Student: The target is ribosome hibernation promoting factor from Phycisphaerales.

Its sequence is: MQIQVNPGDVDHSDAIETFVEEQVTHALRHHAEQVTRVEVHLRDMNGPKSGKDKRCMIEVRLAGHDPIAVEEDATSLYDAITKAAGKLQRAVQRKIERHEAHKSTP

The starting minibinder is: SKYKITAEVHEKSEDGGILFEVTAIDKNGKTYTFAVVYDENEETATIIQKRNGKIYPREAKIPRSDKIEEIKKQIIKAVEEVLEEQ

Predicted structure:
Amino acid sequence: MQIQVNPGDVDHSDAIETFVEEQVTHALRHHAEQVTRVEVHLRDMNGPKSGKDKRCMIEVRLAGHDPIAVEEDATSLYDAITKAAGKLQRAVQRKIERHEAHKSTP
Amino acid sequence: SKYKITAEVHEKSEDGGILFEVTAIDKNGKTYTFAVVYDENEETATIIQKRNGKIYPREAKIPRSDKIEEIKKQIIKAVEEVLEEQ
Repeated sequence: MQIQVNPGDVDHSDAIETFVEEQVTHALRHHAEQVTRVEVHLRDMNGPKSGKDKRCMIEVRLAGHDPIAVEEDATSLYDAITKAAGKLQRAVQRKIERHEAHKSTP
Repeated sequence: SKYKITAEVHEKSEDGGILFEVTAIDKNGKTYTFAVVYDENEETATIIQKRNGKIYPREAKIPRSDKIEEIKKQIIKAVEEVLEEQ
């Protein structure tokens, strides 16, 4: 599984990049063999429209399935990343499990 | 101590998570970087290292010697000291 982190215009740091990669790796741990590529995009949206001015978008390419993309906004990068990773885990799990259930129906 | 450790708060979650950026410098001046995630509610710390584009702890190729345990102890101590100063 290859993870690319694109920090965009946020303050780049090794700690944020490391945290993102750990969160994505954990979220996809049960389906790692099917994940071919992950792209993460971080953004500071420059404006407290709602106080949620940090964005994490995650796109996953899965062998044998259409790509999945999730996105979360939050007041901190920490929260945007953790929320997006959780959403990703649920979305990937549902997509793969539905596919395998169709194959295994008696 | 065998390492000079610097810990700084980088991000805070609304739910009590704190991300630290941690740098360790050995006696030869070689640097190592870590992310440490502290959960204020559970009072637990998780040390995460990235080396050569890979995430540890899964692929930690740091020697399995007393040096590994010593650096982890020093990292936790540094994080605790920053927390106490708040």

Nothing here is measured in a lab; the structures and the effect of every edit are computed predictions.

For the first round, my claim is that L19->E/R58->K binds better than the starting design. Agree or disagree?

Tutor: Disagree; it is predicted to bind far worse. Binder L19, on strand 2, nestles against target A15, I16, F19 and Y78, while binder R58, on strand 5, has no stable contact. The variant cannot be placed reliably, so its contacts are unknown. A charge in that greasy patch is a likely cause, though the edits aren't separated. The starting design remains the template, meaning the best design so far, on which each round builds.

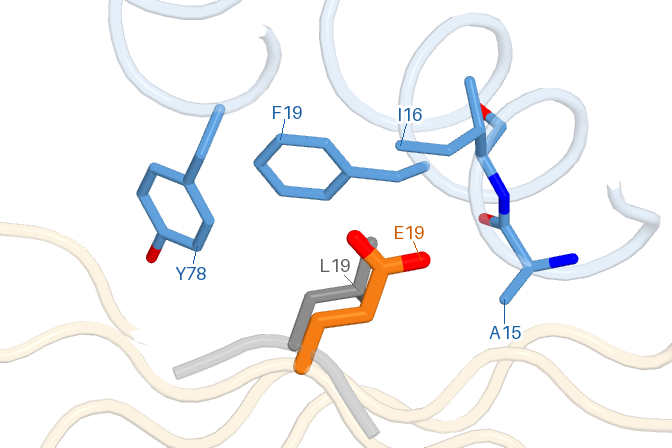
L19->E laid onto the template's pose near target A15, I16, F19 and Y78, with the old side chain gray, the new one orange and target residues blue. Each close-up shows one of several predicted models, with close polar atoms joined by dashes; the text follows the consensus of the predictions, so the two can differ.

Student: Would dropping S13->Y/Q49->Y from the panel mean missing a better binder?

Tutor: No, drop it; predicted binding declines. Binder S13, on strand 1, rests against target Y78 and hydrogen-bonds to target D79. Binder Q49, on strand 4, has no consistent partner. No dependable arrangement emerges for the variant. Tyrosine may be too bulky for serine's place, but either edit could be responsible.

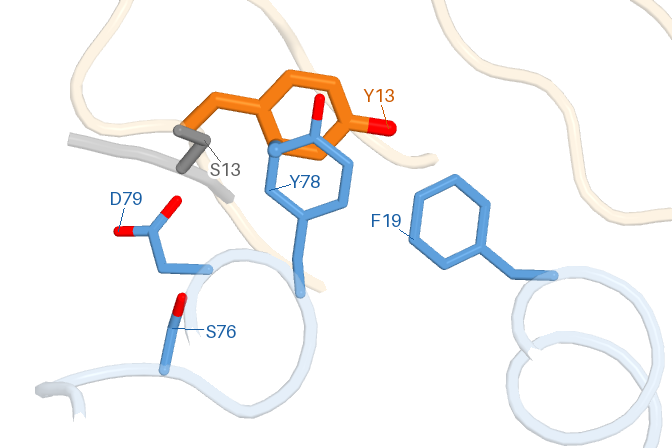
S13->Y beside target F19, S76, Y78 and D79.

Student: True or false: I55->E binds less tightly than the template.

Tutor: True, it is expected to bind less tightly. Binder I55, on strand 5, lies against target E21 and E22. The variant's position is uncertain, but a glutamate would plausibly be repelled by those acids, whereas isoleucine can lean on their carbon stems.

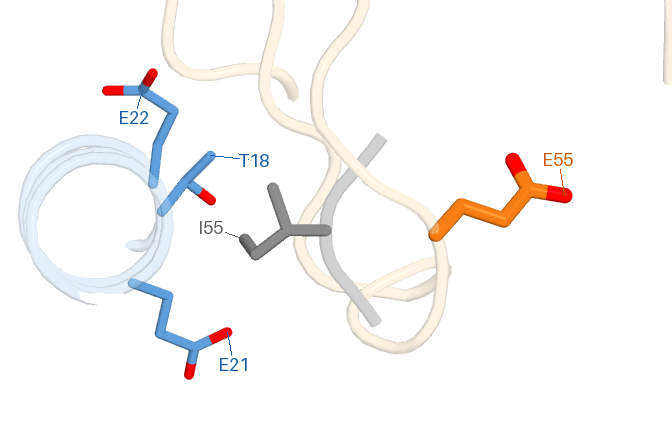
I55->E laid onto the template's pose near target T18, E21 and E22.

Student: How would binding shift if the binder took on E11->D/L19->R?

Tutor: It is predicted to weaken greatly. Binder E11, on strand 1, touches target I16 and L77, and aspartate shortens its reach. Arginine brings a charge to the hydrophobic patch that binder L19 covers. The new contacts can't be read, but both charges at position 19 now accompany large losses, suggesting that it needs a nonpolar side chain.

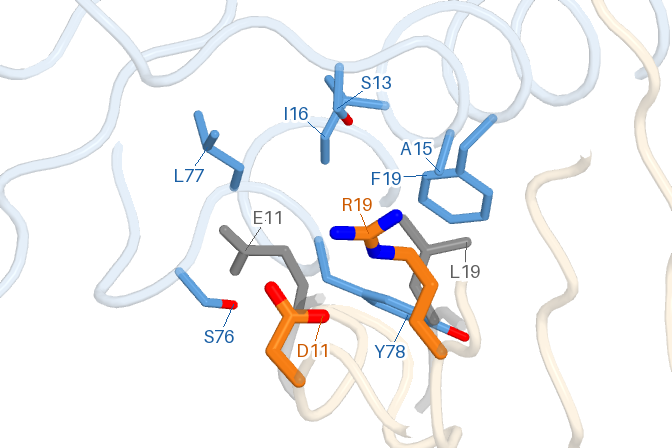
E11->D/L19->R laid onto the template's pose near target A15, I16, F19, L77 and Y78.

Student: What's the binding verdict on S13->Y/I18->W?

Tutor: Unfavorable: much weaker predicted binding, with no trustworthy complex. In the template, binder S13 sits against target Y78, which binder I18, on strand 2, only grazes. Two large rings might crowd that tyrosine, though their shares of the loss are unknown.

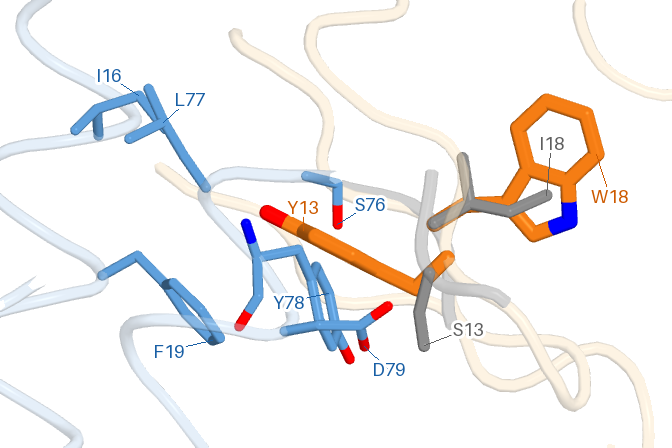
S13->Y/I18->W laid onto the template's pose near target F19, L77, Y78 and D79.

Student: In what direction, if any, would I48->N move binding?

Tutor: Steeply downward, in the prediction. Binder I48, on strand 4, presses against T18 and E22 on a target helix. The variant finds no clear placement. Asparagine is similar in size but polar, so the hydrophobic surface of isoleucine probably matters, even against polar neighbors.

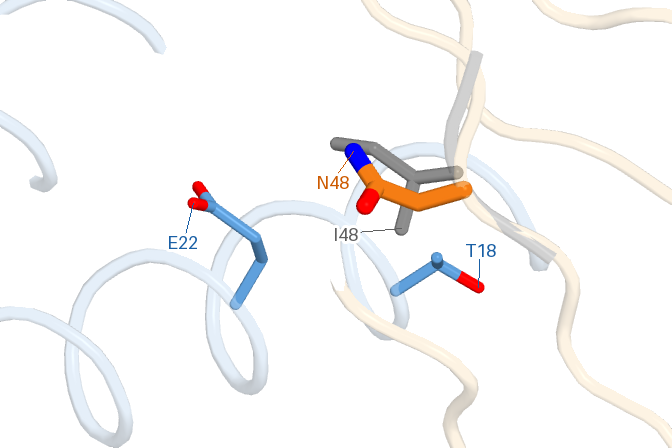
I48->N beside target T18 and E22.

Student: I claim that Q49->K is a better binder than the template. Do you agree?

Tutor: I disagree; its modelled binding is worse. Binder Q49 has no lasting contact with the target, and the lysine variant has no reliable pose to inspect. The contacts don't explain this result.

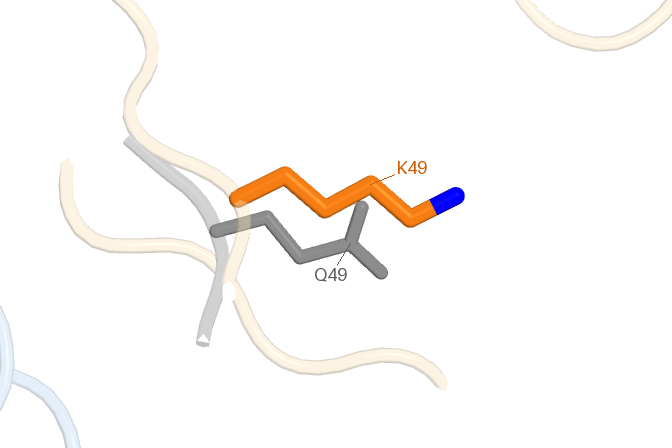
Q49->K, with no target residue close enough to draw.

Student: If I leave A35->I off the panel, do I miss a better binder?

Tutor: No; predicted binding falls sharply. Binder A35, on strand 3, fits against target A15 and T18. The variant's contacts are unresolved, but a branched side chain probably needs more room than this spot offers and would hold the sheet away from the helix.

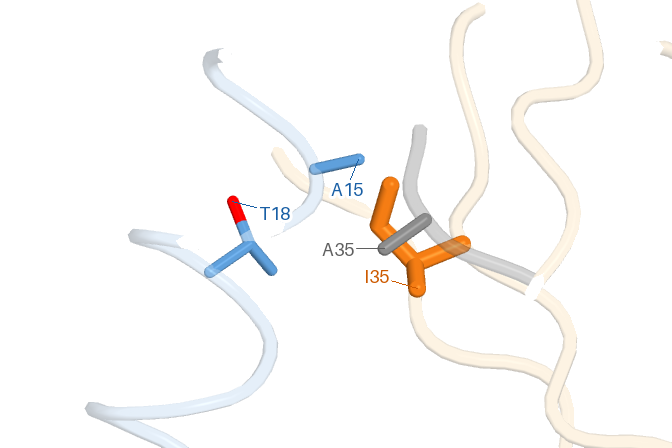
A35->I beside target A15 and T18.

Student: True or false: E11->F/I55->A holds the target less tightly than the template does.

Tutor: True, by a large computed margin, and no convincing complex forms. Phenylalanine puts a rigid ring where binder E11 meets target I16 and L77. Alanine removes most of the side chain that binder I55 lays against target E21 and E22. Crowding, lost packing or both could account for it.

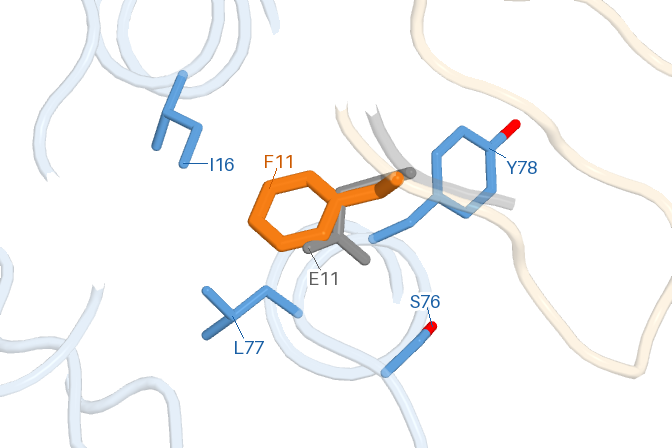
E11->F beside target I16, S76, L77 and Y78.

Student: How would binding shift with L19->E/E21->D?

Tutor: It is expected to weaken a great deal. Binder E21, on strand 2, touches target A15, and aspartate might fall short of it. The variant can't be positioned with confidence. Still, a charge replacing binder L19 again accompanies a heavy loss, with a different companion edit, which strengthens the case for leucine.

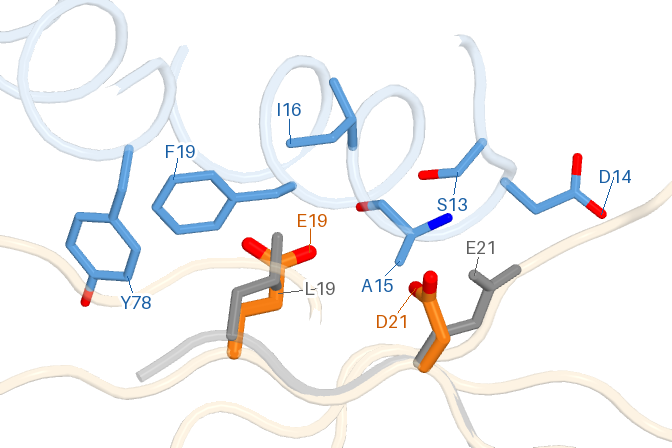
L19->E/E21->D laid onto the template's pose near target A15, I16, F19 and Y78.

Student: What's the verdict on E11->Y/I48->H?

Tutor: Unfavorable: far weaker modelled binding, with no settled pose. Tyrosine adds bulk near target I16 and L77, and histidine puts a polar ring where isoleucine meets target T18 and E22. That fits the result for I48->N, although the tyrosine may contribute too.

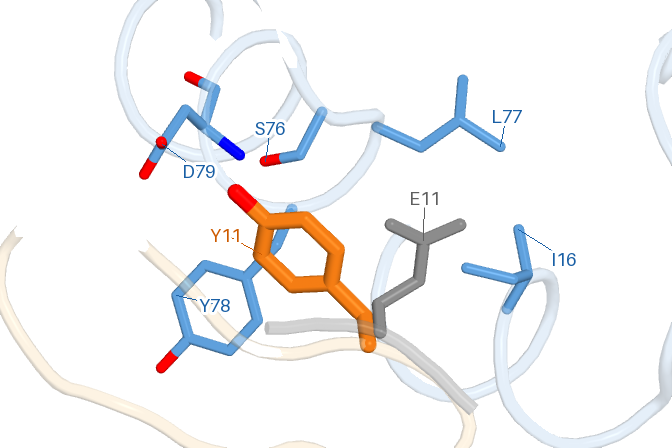
E11->Y laid onto the template's pose near target I16, S76, L77, Y78 and D79.

Student: Which way, if any, would H10->L move binding?

Tutor: Upward, according to the prediction. Binder H10, on strand 1, hydrogen-bonds to target S13 and touches both it and target I16. Leucine keeps only the contact with I16. A nonpolar partner for that isoleucine seems to be worth more than the hydrogen bond. This variant becomes the template.

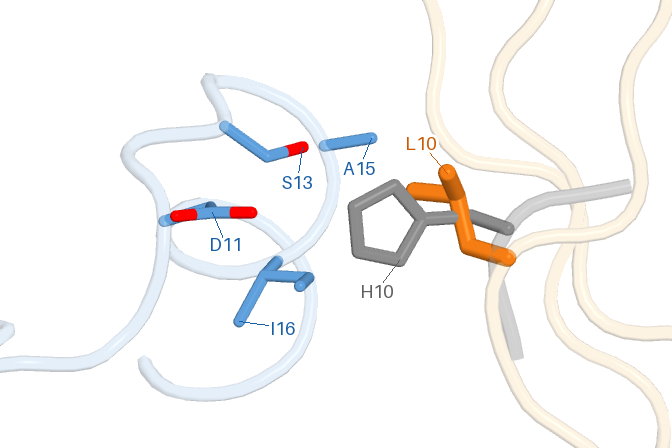
H10->L beside target D11, S13, A15 and I16.

Student: My claim is that P57->T/E80->A binds better than this template. Agree or disagree?

Tutor: Agree; it is predicted to bind far better. Binder position 57, on strand 5, only brushes target E22 before and after, and position 80, on helix 1, has no regular contact either way. The differences lie elsewhere: binder T33 gains target D14 and A15, binder A35 gains target F19, and binder L19 loses target I16.

Proline lacks the backbone NH that strands use for pairing, so replacing it may let the sheet settle differently, and alanine generally suits helices. Neither edit can be credited alone, and both enter the template.

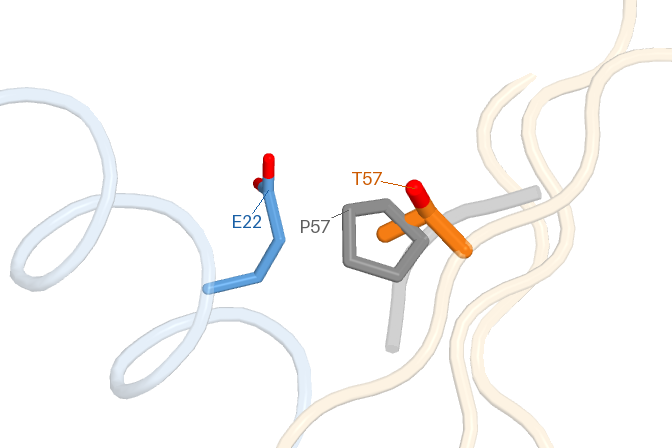
P57->T beside target E22.

Student: Would dropping S13->G/G17->K mean missing a better binder?

Tutor: Yes, keep it; predicted binding improves. Binder S13 leans on target Y78, whereas glycine just skims target S76, Y78 and D79. On strand 2, binder G17 hardly reaches Y78, but lysine lies against it. Binder E14 also gains packing with target D79 and a salt bridge to target K83. Perhaps glycine makes room while lysine's long carbon chain covers the ring. The pair goes into the template together.

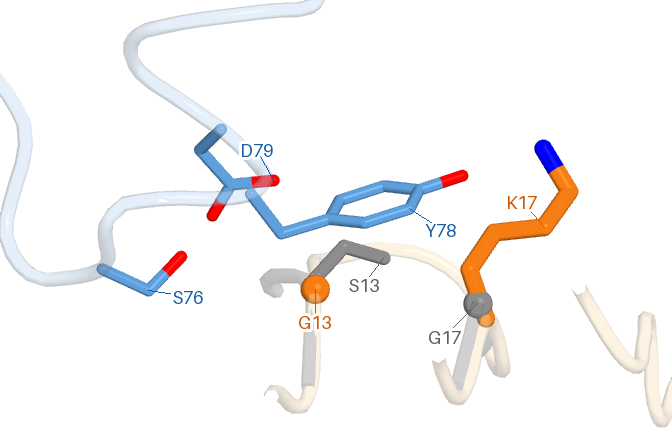
S13->G/G17->K beside target S76, Y78 and D79.

Student: True or false: L10->I/E11->P binds less tightly than the template.

Tutor: True, far less tightly in the prediction. Isoleucine keeps leucine's contact with target I16. Binder E11 by now hydrogen-bonds to the backbone of target L77 and rests on L77 and Y78, while proline merely grazes target S76. Binder K12 loses its backbone hydrogen bond to S76, binder L19 loses Y78, and binder D15 comes near the like charge of target D79. Strand 1 may be distorted, by either edit or both.

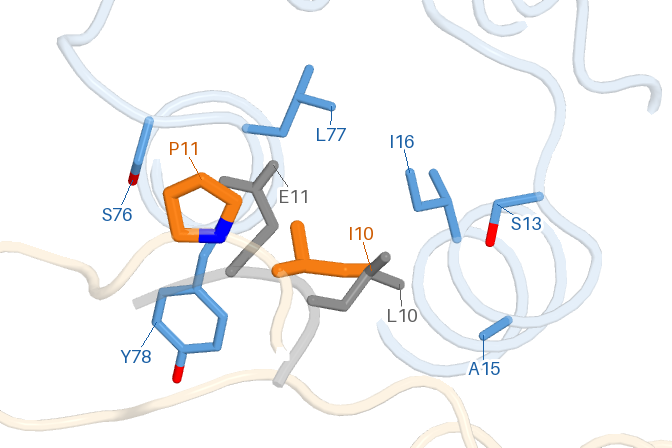
L10->I/E11->P beside target I16, S76, L77 and Y78.

Student: How would binding shift if the binder took on E11->P/Q49->E?

Tutor: It would probably not shift; the prediction is about level, and the template stays. Proline gives up the contacts with target L77 and Y78, while binder position 49 only brushes target T18 in either form. Binder L10 loses target I16, binder K12 its bond to target S76, and binder K17 its hold on Y78. In exchange, binder D15 touches and hydrogen-bonds to Y78, and binder E21 reaches I16.

Those gains may compensate. Proline at 11 is thus tolerated in this pairing, so it can't simply take all the blame for the previous round.

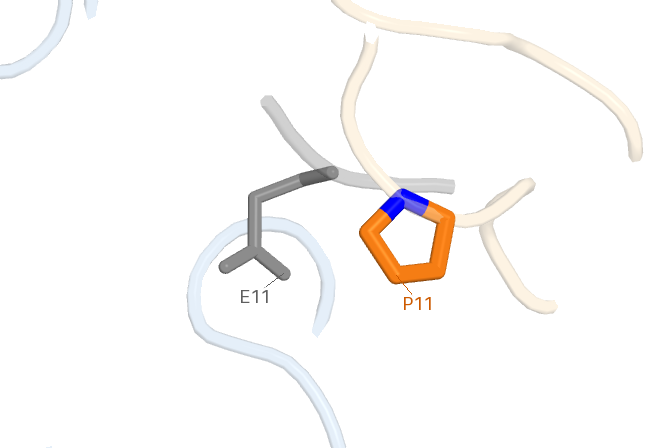
E11->P with the old binder laid onto the new pose and no target residue close enough to draw.

Student: What's the binding verdict on G13->H?

Tutor: Unfavorable: weaker predicted binding. Histidine makes more direct contact than glycine, lying against target Y78 and D79 and hydrogen-bonding to D79. Binder E11 also gains target S76, and binder E21 bonds to the backbone of target A15. But the backbone hydrogen bonds from binder K12 to S76 and from binder E14 to D79 disappear. Bulk here may pry strand 1 away, which would also fit the tyrosine variants.

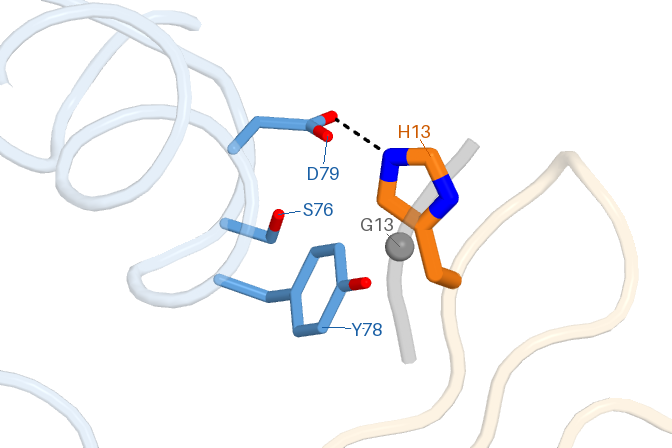
G13->H beside target S76, Y78 and D79.

Student: In what direction, if any, would E14->K move binding?

Tutor: In neither; computed binding stays about the same, and the template is kept. Binder E14, on strand 1, forms a salt bridge with target K83 but sits near the negative charge of target D79. Lysine loses both the attraction and the repulsion, which may cancel out, and it retains the packing and backbone hydrogen bond with D79.

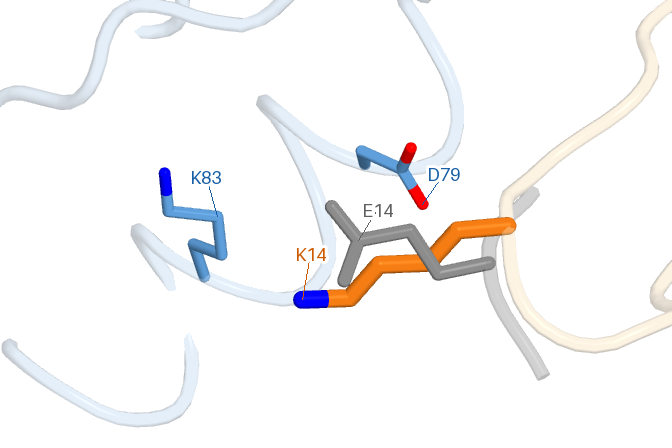
E14->K beside target D79 and K83.

Student: Which design comes out best overall?

Tutor: The one carrying H10->L/S13->G/G17->K/P57->T/E80->A. It is predicted to bind far better than the start, and its interface is modelled with confidence.

Its sequence is: SKYKITAEVLEKGEDGKILFEVTAIDKNGKTYTFAVVYDENEETATIIQKRNGKIYTREAKIPRSDKIEEIKKQIIKAVAEVLEEQ

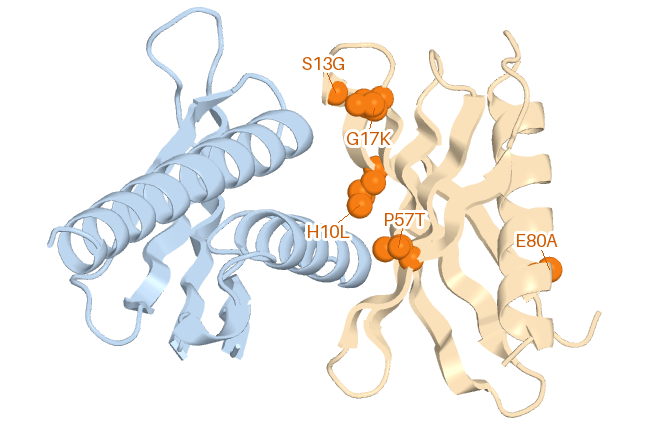
The whole final complex, with the target pale blue, the binder pale orange and the side chains that differ from the start as orange spheres.

Student: So what does this target want from a binder?

Tutor: The predictions favor a sheet with a nonpolar center covering target A15, I16, F19 and Y78. On the binder, that means leucine at 10 against I16, L19 and V37 against F19 and Y78, and a small alanine at 35, with T33 nearby on target D14 and A15. They also favor hydrophobic side chains at binder 48 and 55, along target T18, E21 and E22, where binder K50 adds a salt bridge to target E21.

Around target S76 to D79, they favor a close approach by strand 1, with backbone hydrogen bonds from binder 12 and 14, and glycine at 13 paired with lysine at 17 to cover target Y78. Either glutamate or lysine serves at binder 14. Binder T57 and A80 are favored as a pair, apparently through an indirect effect.

The things to avoid on the binder, by these predictions, are bulk at 13 or 35, a polar residue at 48, an acid at 55, lysine at 49 and, judging from paired edits, a charge at 19 or an aromatic ring at 11.